The binder covers a patch of a DUF7053 domain-containing protein from Hypocreomycetidae fungi, where a loop rich in hydrophobic residues lies beside the start of a helix and the end of a strand. The patch offers greasy side chains, backbone groups that can form hydrogen bonds, and a few charges.

Target sequence: MSMFNTTAELQHKTPIPAGIPPSRGIELLRNHEFFIQCDPHMIKYELTATSSPEPTIPEERQQVATAPPKCYHVTDKVHALPAGLWDSDIKSTYEFIDIEKGVFVRIRSPMSTTMETIWQIQEAEDGSYELVEDIVIKCSRLLVGVVKNTCEAGWQGIHEKMVAKLQEA

The binder is an antibody Fv, which starts as: VH: EVQLQQSGAELVKPGASVKLSCTASGFTDNDYQEHWVKQRPEQGLEWIGRIYLENGTIKYDPKFQGKATITADTSSNTAYLQLSSLTSEDTAVYYCARYFDDIYWGQGTTLTVSS VL: DIVLTQSQKFMSTSVGDRVSVTCKASQNINDFLAWYQQKPGQSPKALIYSTSIRSSGVPDRFTGSGSGTDFTLTISNVQSEDLAEYFCQQLYEHTLTFGGGTKLEIK

Structure prediction before any mutation:
Amino acid sequence: MSMFNTTAELQHKTPIPAGIPPSRGIELLRNHEFFIQCDPHMIKYELTATSSPEPTIPEERQQVATAPPKCYHVTDKVHALPAGLWDSDIKSTYEFIDIEKGVFVRIRSPMSTTMETIWQIQEAEDGSYELVEDIVIKCSRLLVGVVKNTCEAGWQGIHEKMVAKLQEA
Amino acid sequence: EVQLQQSGAELVKPGASVKLSCTASGFTDNDYQEHWVKQRPEQGLEWIGRIYLENGTIKYDPKFQGKATITADTSSNTAYLQLSSLTSEDTAVYYCARYFDDIYWGQGTTLTVSS
Amino acid sequence: DIVLTQSQKFMSTSVGDRVSVTCKASQNINDFLAWYQQKPGQSPKALIYSTSIRSSGVPDRFTGSGSGTDFTLTISNVQSEDLAEYFCQQLYEHTLTFGGGTKLEIK
Repeated sequence: MSMFNTTAELQHKTPIPAGIPPSRGIELLRNHEFFIQCDPHMIKYELTATSSPEPTIPEERQQVATAPPKCYHVTDKVHALPAGLWDSDIKSTYEFIDIEKGVFVRIRSPMSTTMETIWQIQEAEDGSYELVEDIVIKCSRLLVGVVKNTCEAGWQGIHEKMVAKLQEA
Repeated sequence: EVQLQQSGAELVKPGASVKLSCTASGFTDNDYQEHWVKQRPEQGLEWIGRIYLENGTIKYDPKFQGKATITADTSSNTAYLQLSSLTSEDTAVYYCARYFDDIYWGQGTTLTVSS
Repeated sequence: DIVLTQSQKFMSTSVGDRVSVTCKASQNINDFLAWYQQKPGQSPKALIYSTSIRSSGVPDRFTGSGSGTDFTLTISNVQSEDLAEYFCQQLYEHTLTFGGGTKLEIK
């Protein structure tokens, strides 16, 4: 459990091209290994034992798990972080919980940093579909600027990879 | 109420070694870093190094490599700075600082190296 | 090593004034800069980290700004208790360094 209150909340939306059924988007979001590979800084990952206690989705997010959790250890090499506060290789635990319209993921990183994100395929008002991520960040105030900036700098590239994958025949 | 309590002032002879301590209270987690900083009159603040308690990794400023040894005992929430082969240049106030949700400083320990 | 230069060693001001303390890095350090206050006879106290994020309990009149190589600590509505030395620190490299300090005197 994180020792921090919610430090930041972010939301990003990307339109899904017409003709792609939402079920394909949901299936893609539940592809945990593809999800991990969308991170440009990832060096390696491996499936690991489910965290103890078993991961759950916070009640306030109002989502219901559709499958048991799966957990991974993921190593990233990041050079834009304050190197004096941690090592250049960042080891995190990814806790995935599939949900009706996509996936919930909790990433636990050094200095007690957590990111809890709901990724969903949602219908927009005009009847088209969107890829939506809703992020809750809990971290040290020493790191909040860096963590937010990293998310804001990288999200479009990640969404582009996902949309490109959906467009593959 | 996070508090860092440092050991008392030291008066030592050149060539000796000294071990300074910094005991933390109000912390319940080891996912933080303890830093050591030297301050001499008119020369400002010099970073010596740090230990990351979660994994035990240590970094030093090259100027202090071989001079300083940082250790910690997580069971007592105490970090240590050992200084060897003391000279008059080691006369200073030494601070511990904990980098966690915020940056917390100890009260400082005055070390005097005098013949 | 990254050198942090605080070009003003001393500054003098009056209660109610606005002052700016500058810090220049010898290379780009992104936003990885902290500011500390040290009152006479006391240990340093963190004011600002990540260029602009105030430490817990630090009054709104302390603000930080800048990026890259040029950074500023601004103290608005200076109070008598702001008599102190102010240091910047970079956290960009594995070896951390401090600026030389700026002593703020209040008339």

All structures and outcomes here are computed predictions, with no experimental check behind them. Numbering runs sequentially along each chain instead of following an antibody scheme. Binder residues carry VH or VL, and residues without a prefix belong to the target. Each candidate is built on the current lead and compared with it.

## Candidate 1: VH 31 and 50, VL 94

VH D31→H + VH R50→N + VL H94→V is predicted to weaken binding sharply. In the starting design, VH D31 hydrogen-bonds to the backbone of M111 and S112, VH R50 forms a salt bridge with D87, and VL H94 rests on A83. The candidate has no reliable pose, so the damage cannot be traced to one mutation. The starting design remains the current lead.

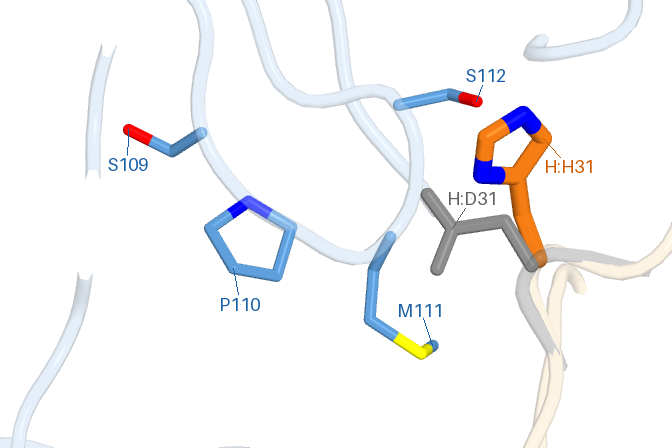
VH D31→H beside S109, P110, M111 and S112, with the old side chain gray, the new one orange and target residues blue. In every panel, a dashed line is a polar contact in that particular model; the text goes by what most predictions agree on, which may be fewer bonds.

## Candidate 2: VH 50, VL 50 and 91

With VH R50→N + VL S50→V + VL L91→F, predicted binding stays about level. VH N50 gives up the D87 salt bridge, VL V50 packs against L142 where serine bonded to its backbone, and VL F91 moves from A83 and L85 to P82. Gains may offset losses, and the mutations are not kept.

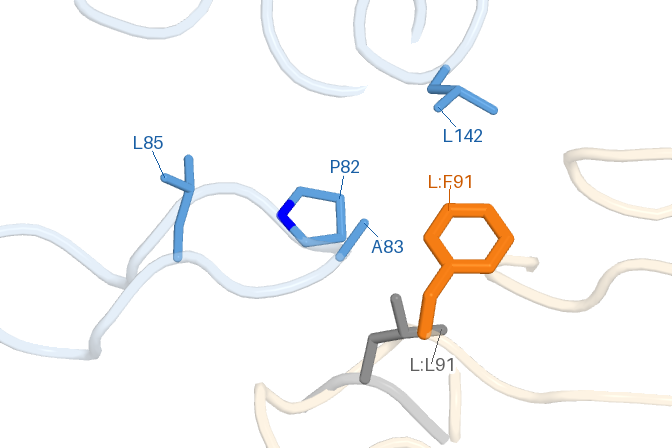
VL L91→F with P82, A83, L85 and L142.

## Candidate 3: VH 29 and 100

VH D29→Q + VH F100→T is predicted to weaken binding and is dropped. Both original residues touch M3, and VH F100 also lies against F4. Losing that ring is a plausible cost, but the candidate cannot be placed with confidence, and either mutation could be responsible.

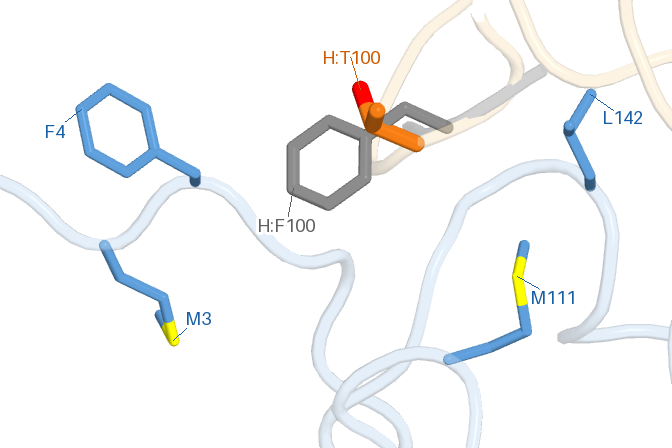
VH F100→T near M3, F4, M111 and L142.

## Candidate 4: VH 100

VH F100→Y is predicted to strengthen binding and becomes the current lead. This CDR-H3 residue keeps its F4 contact and its backbone hydrogen bond to S140, though it leaves M3. Next door, VH D101 loses its salt bridge with R141 and now bonds to it backbone to backbone. These shifts do not clearly explain the gain.

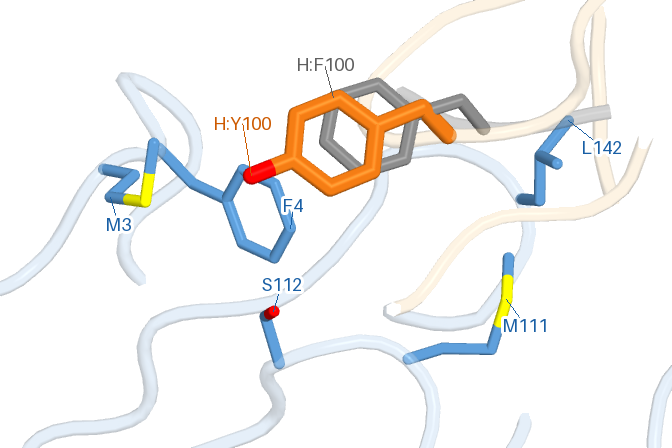
VH F100→Y near M3, F4, M111, S112 and L142.

## Candidate 5: VL 50

VL S50→R is predicted to weaken binding greatly and is discarded. The CDR-L2 serine hydrogen-bonds to the backbone of L142, while arginine yields no dependable pose. A positive charge probably fits poorly against this largely hydrophobic stretch of helix, which already carries R141.

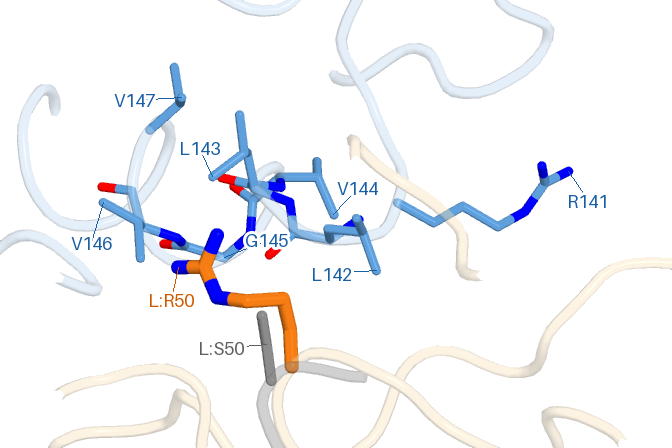
VL S50→R laid onto the earlier design's pose, alongside R141 through V147.

## Candidate 6: VH 33

For VH Q33→D, the prediction is much weaker binding, so the current lead stands. The CDR-H1 glutamine bonds to the backbone of L85 and packs against L85 and M111. No convincing pose emerges with aspartate, which is shorter and would likely bury a charge among nonpolar side chains.

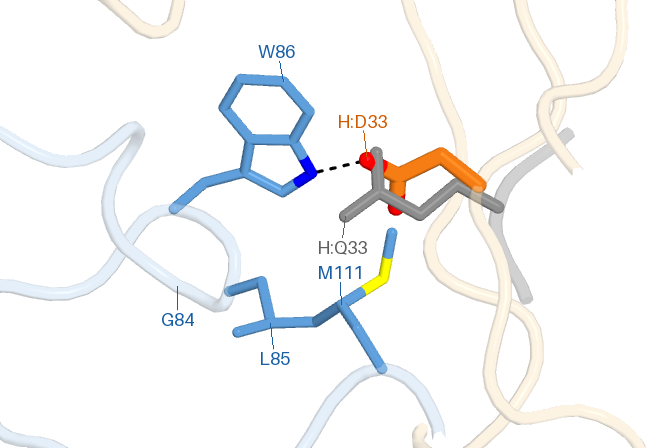
VH Q33→D among G84, L85, W86 and M111.

## Candidate 7: VL 91 and 92

VL L91→W + VL Y92→F leaves predicted binding essentially unchanged and is not kept. The tryptophan adds P82 and V146 to the existing L85 contact, and VL F92 preserves the backbone bond to A83. Elsewhere, VL F32 loses L81 and VL S50 loses its bond to L142, which may cancel the extra packing.

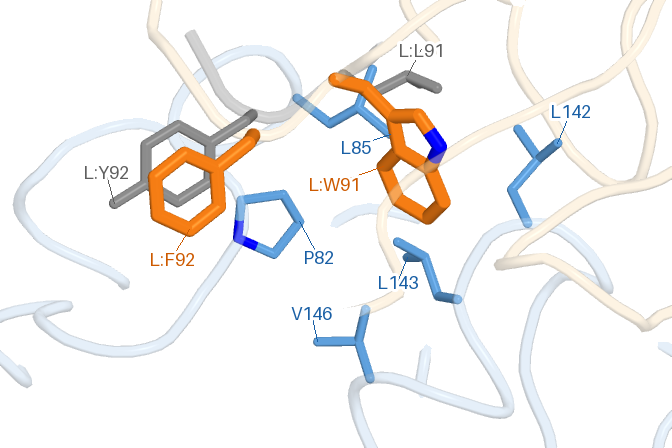
VL L91→W + VL Y92→F with P82, L85, L142, L143 and V146.

## Candidate 8: VH 99, VL 92

Together, VH Y99→W + VL Y92→D are predicted to strengthen binding, and both carry forward. VH W99 sets a larger ring against the same leucines, L85 and L142. In CDR-L3, the backbone of VL D92 now bonds to G84 as well as A83. VH Y52 also trades its bond to M111 for packing on W86. Better hydrophobic cover or backbone pairing could explain the gain, but neither mutation is tested alone.

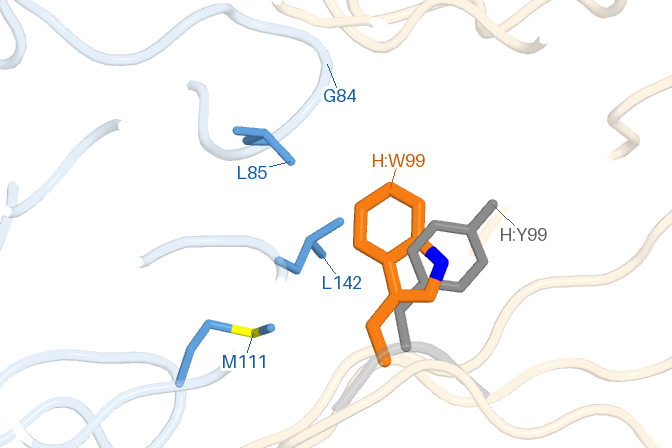
VH Y99→W beside G84, L85, M111 and L142.

## Candidate 9: VL 96

VL L96→P is predicted to weaken binding, so leucine stays. It sits against G84, which proline only grazes. Despite some new VH contacts, VL L91 loses L85 and VL D92 loses its backbone bond to G84, suggesting that the rigid proline disturbs the shape of CDR-L3.

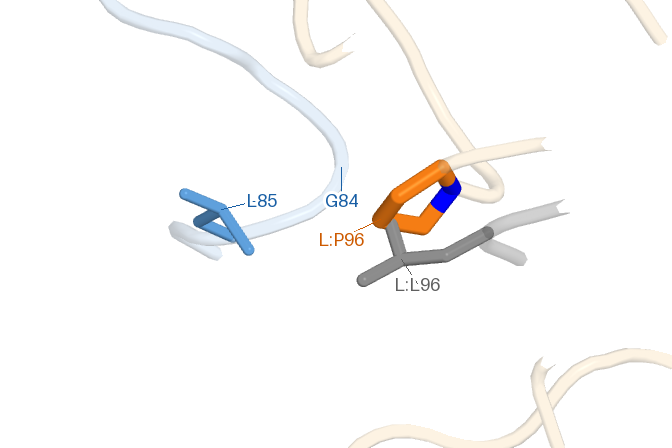
VL L96→P next to G84 and L85.

## Candidate 10: VH 29 and 32, VL 91

VH D29→K + VH Y32→R + VL L91→F is predicted to weaken binding severely and is set aside. In the current lead, VH D29 bonds to S112, VH Y32 brushes M111, and VL L91 engages G84 and L85. The new pose is too uncertain to read. Since VL F91 is tolerated in candidate 2, the added positive charges in CDR-H1 are likelier culprits, though unproven.

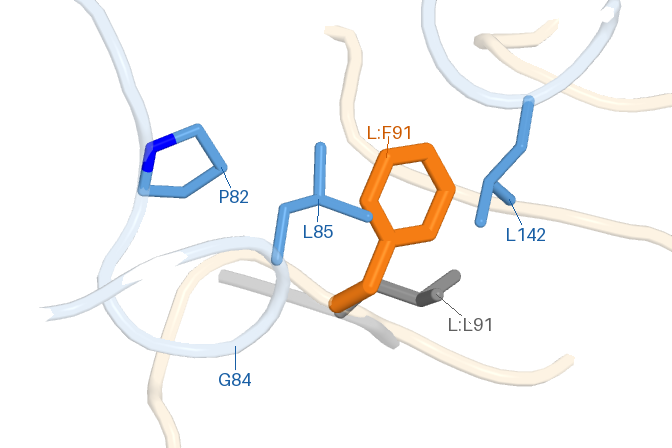
VL L91→F laid onto the earlier design's pose, with P82, G84, L85 and L142.

## Candidate 11: VH 33, VL 32 and 50

VH Q33→M + VL F32→I + VL S50→Y is predicted to strengthen binding and takes over as the current lead. VH M33 gives up the hydrogen bond to L85 and packs against W86 and M111. VL I32 keeps P82 and exchanges V146 for L85. Where serine only skimmed L142, VL Y50 lies across G145, V146 and N149, hydrogen-bonding to the last. The set appears to match the nonpolar surface better, although the credit cannot be divided.

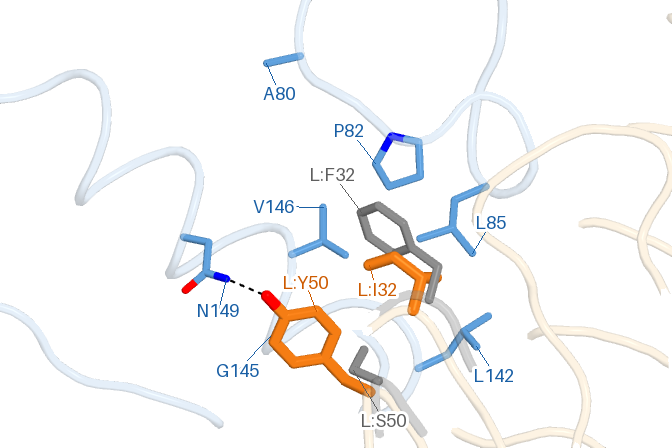
VL F32→I + VL S50→Y with A80, P82, L85, L142, G145, V146 and N149.

## Candidate 12: VH 31 and 101, VL 49

With VH D31→Q + VH D101→E + VL Y49→F, binding is predicted to weaken, and none is kept. VH Q31 bonds to the backbone of K91 instead of M111 and S112. VH E101 loses F4 and the backbone bond to R141, while VL F49 holds L142 but lets go of R141. Modest chemical changes seem to loosen several anchors at once.

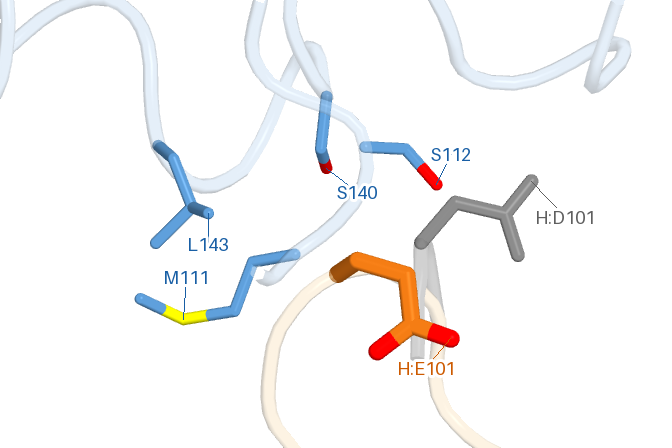
VH D101→E near M111, S112, S140 and L143, with the old binder laid onto the new pose.

## Candidate 13: VL 49

On its own, VL Y49→R is predicted to weaken binding drastically. This framework tyrosine lies against R141 and L142, and its replacement leaves no trustworthy pose. Arginine removes the ring and may repel R141, so the tyrosine remains.

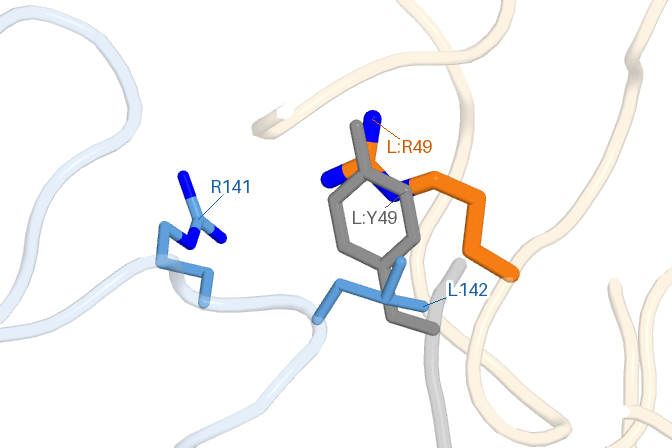
VL Y49→R beside R141 and L142.

## Candidate 14: VH 33

VH M33→D is predicted to weaken binding steeply and is rejected. Methionine nestles against W86 and M111, whereas aspartate again gives no reliable placement. Because polar but neutral glutamine is tolerated here, the likely problem is charge, short reach or both.

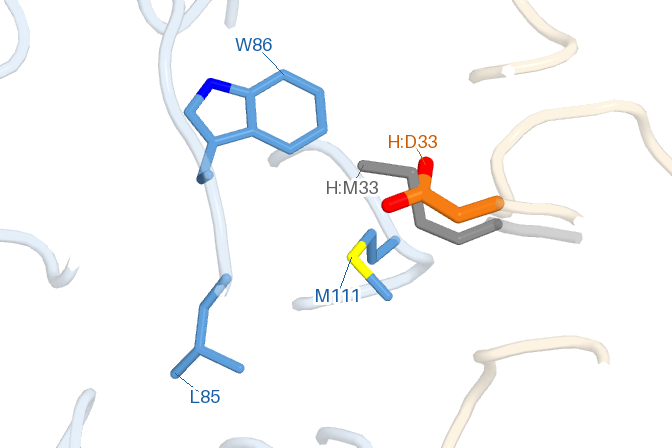
VH M33→D laid onto the earlier design's pose, with L85, W86 and M111.

## Candidate 15: VH 50

VH R50→G makes little difference to predicted binding and is not adopted. The D87 salt bridge disappears, along with some packing by VH M33 and VH W99, while VH H35 and VH K59 pick up W86. As in candidate 2, this salt bridge looks dispensable.

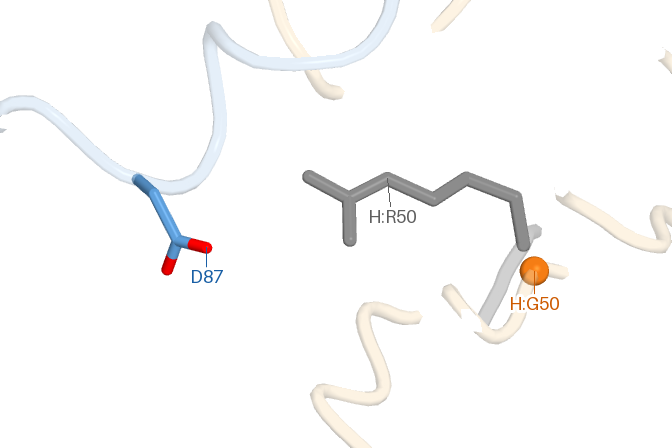
VH R50→G with D87.

## Candidate 16: VL 32

VL I32→V is predicted to strengthen binding and is carried forward. The CDR-L1 valine touches P82 and L85 just as isoleucine does. The smaller side chain may fit more comfortably, but the contacts do not reveal why it helps.

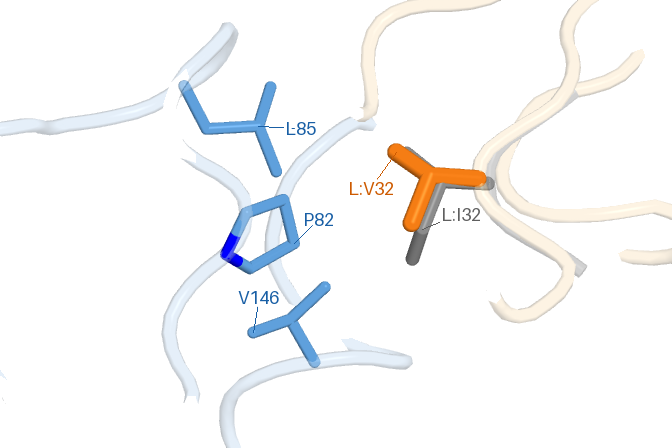
VL I32→V near P82, L85 and V146.

## Candidate 17: VH 52, VL 91

VH Y52→D + VL L91→Y is predicted to weaken binding by a wide margin, leaving the current lead in place. VH D52 swaps packing on W86 for a hydrogen bond to S88, while VL Y91 keeps the leucine's contacts and adds P82. VH D31, VH M33 and VH W99 all stop packing against M111. Reduced cover of W86 and M111 is a plausible cause, though either mutation could contribute.

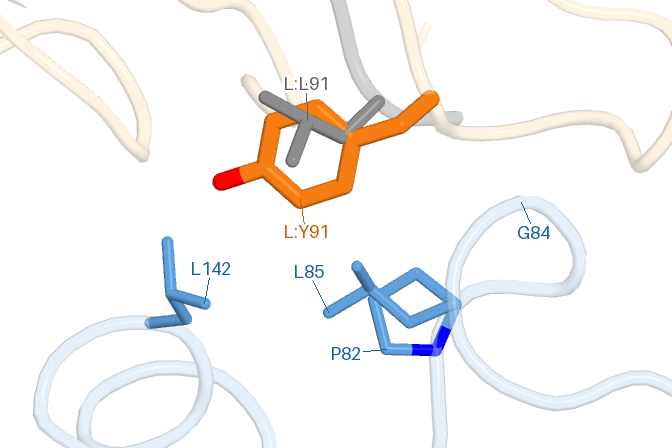
VL L91→Y with P82, G84, L85 and L142.

## The final design

Candidate 16 is the best overall, with predicted binding far stronger than at the start and a confidently modelled interface. It carries VH Q33→M + VH Y99→W + VH F100→Y + VL F32→V + VL S50→Y + VL Y92→D.

Final sequence: VH: EVQLQQSGAELVKPGASVKLSCTASGFTDNDYMEHWVKQRPEQGLEWIGRIYLENGTIKYDPKFQGKATITADTSSNTAYLQLSSLTSEDTAVYYCARWYDDIYWGQGTTLTVSS VL: DIVLTQSQKFMSTSVGDRVSVTCKASQNINDVLAWYQQKPGQSPKALIYYTSIRSSGVPDRFTGSGSGTDFTLTISNVQSEDLAEYFCQQLDEHTLTFGGGTKLEIK

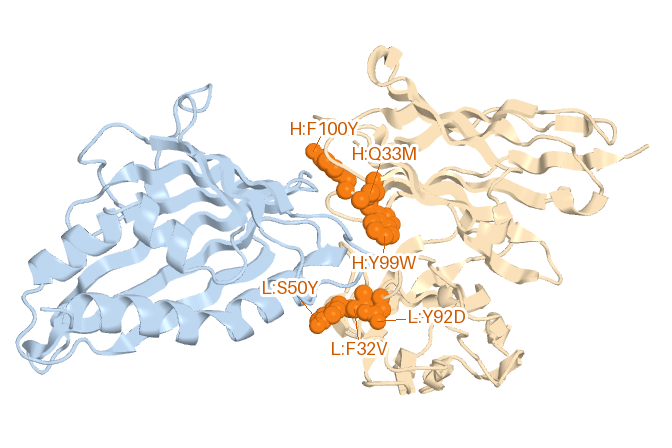
The final complex, with the target pale blue, the binder pale orange and side chains that differ from the start as orange spheres.

## What this target wants

The predictions favor hydrophobic cover over L85, W86, M111 and L142, supplied by methionine at VH 33, tryptophan at VH 99 and tyrosine at VH 52. Tyrosines at VL 49 and VL 50 suit the helix, another at VH 100 suits the target's N-terminus, and a compact valine at VL 32 fits against P82 and L85.

Backbone hydrogen bonds surround this core. VH D31 reaches M111 and S112, VH Y100 and VH D101 hold the S140–R141 stretch, and VL 91 to 93 pair with A83 and G84, supported by leucine at VL 96. Aromatic replacements for VL L91 show no clear benefit, and the VH R50 salt bridge appears optional.

The predictions argue against aspartate at VH 33, arginine at VL 49 or VL 50, and proline at VL 96. Less directly, the combined mutations also warn against replacing VH D31 or removing the rings at VH 52 and VH 100.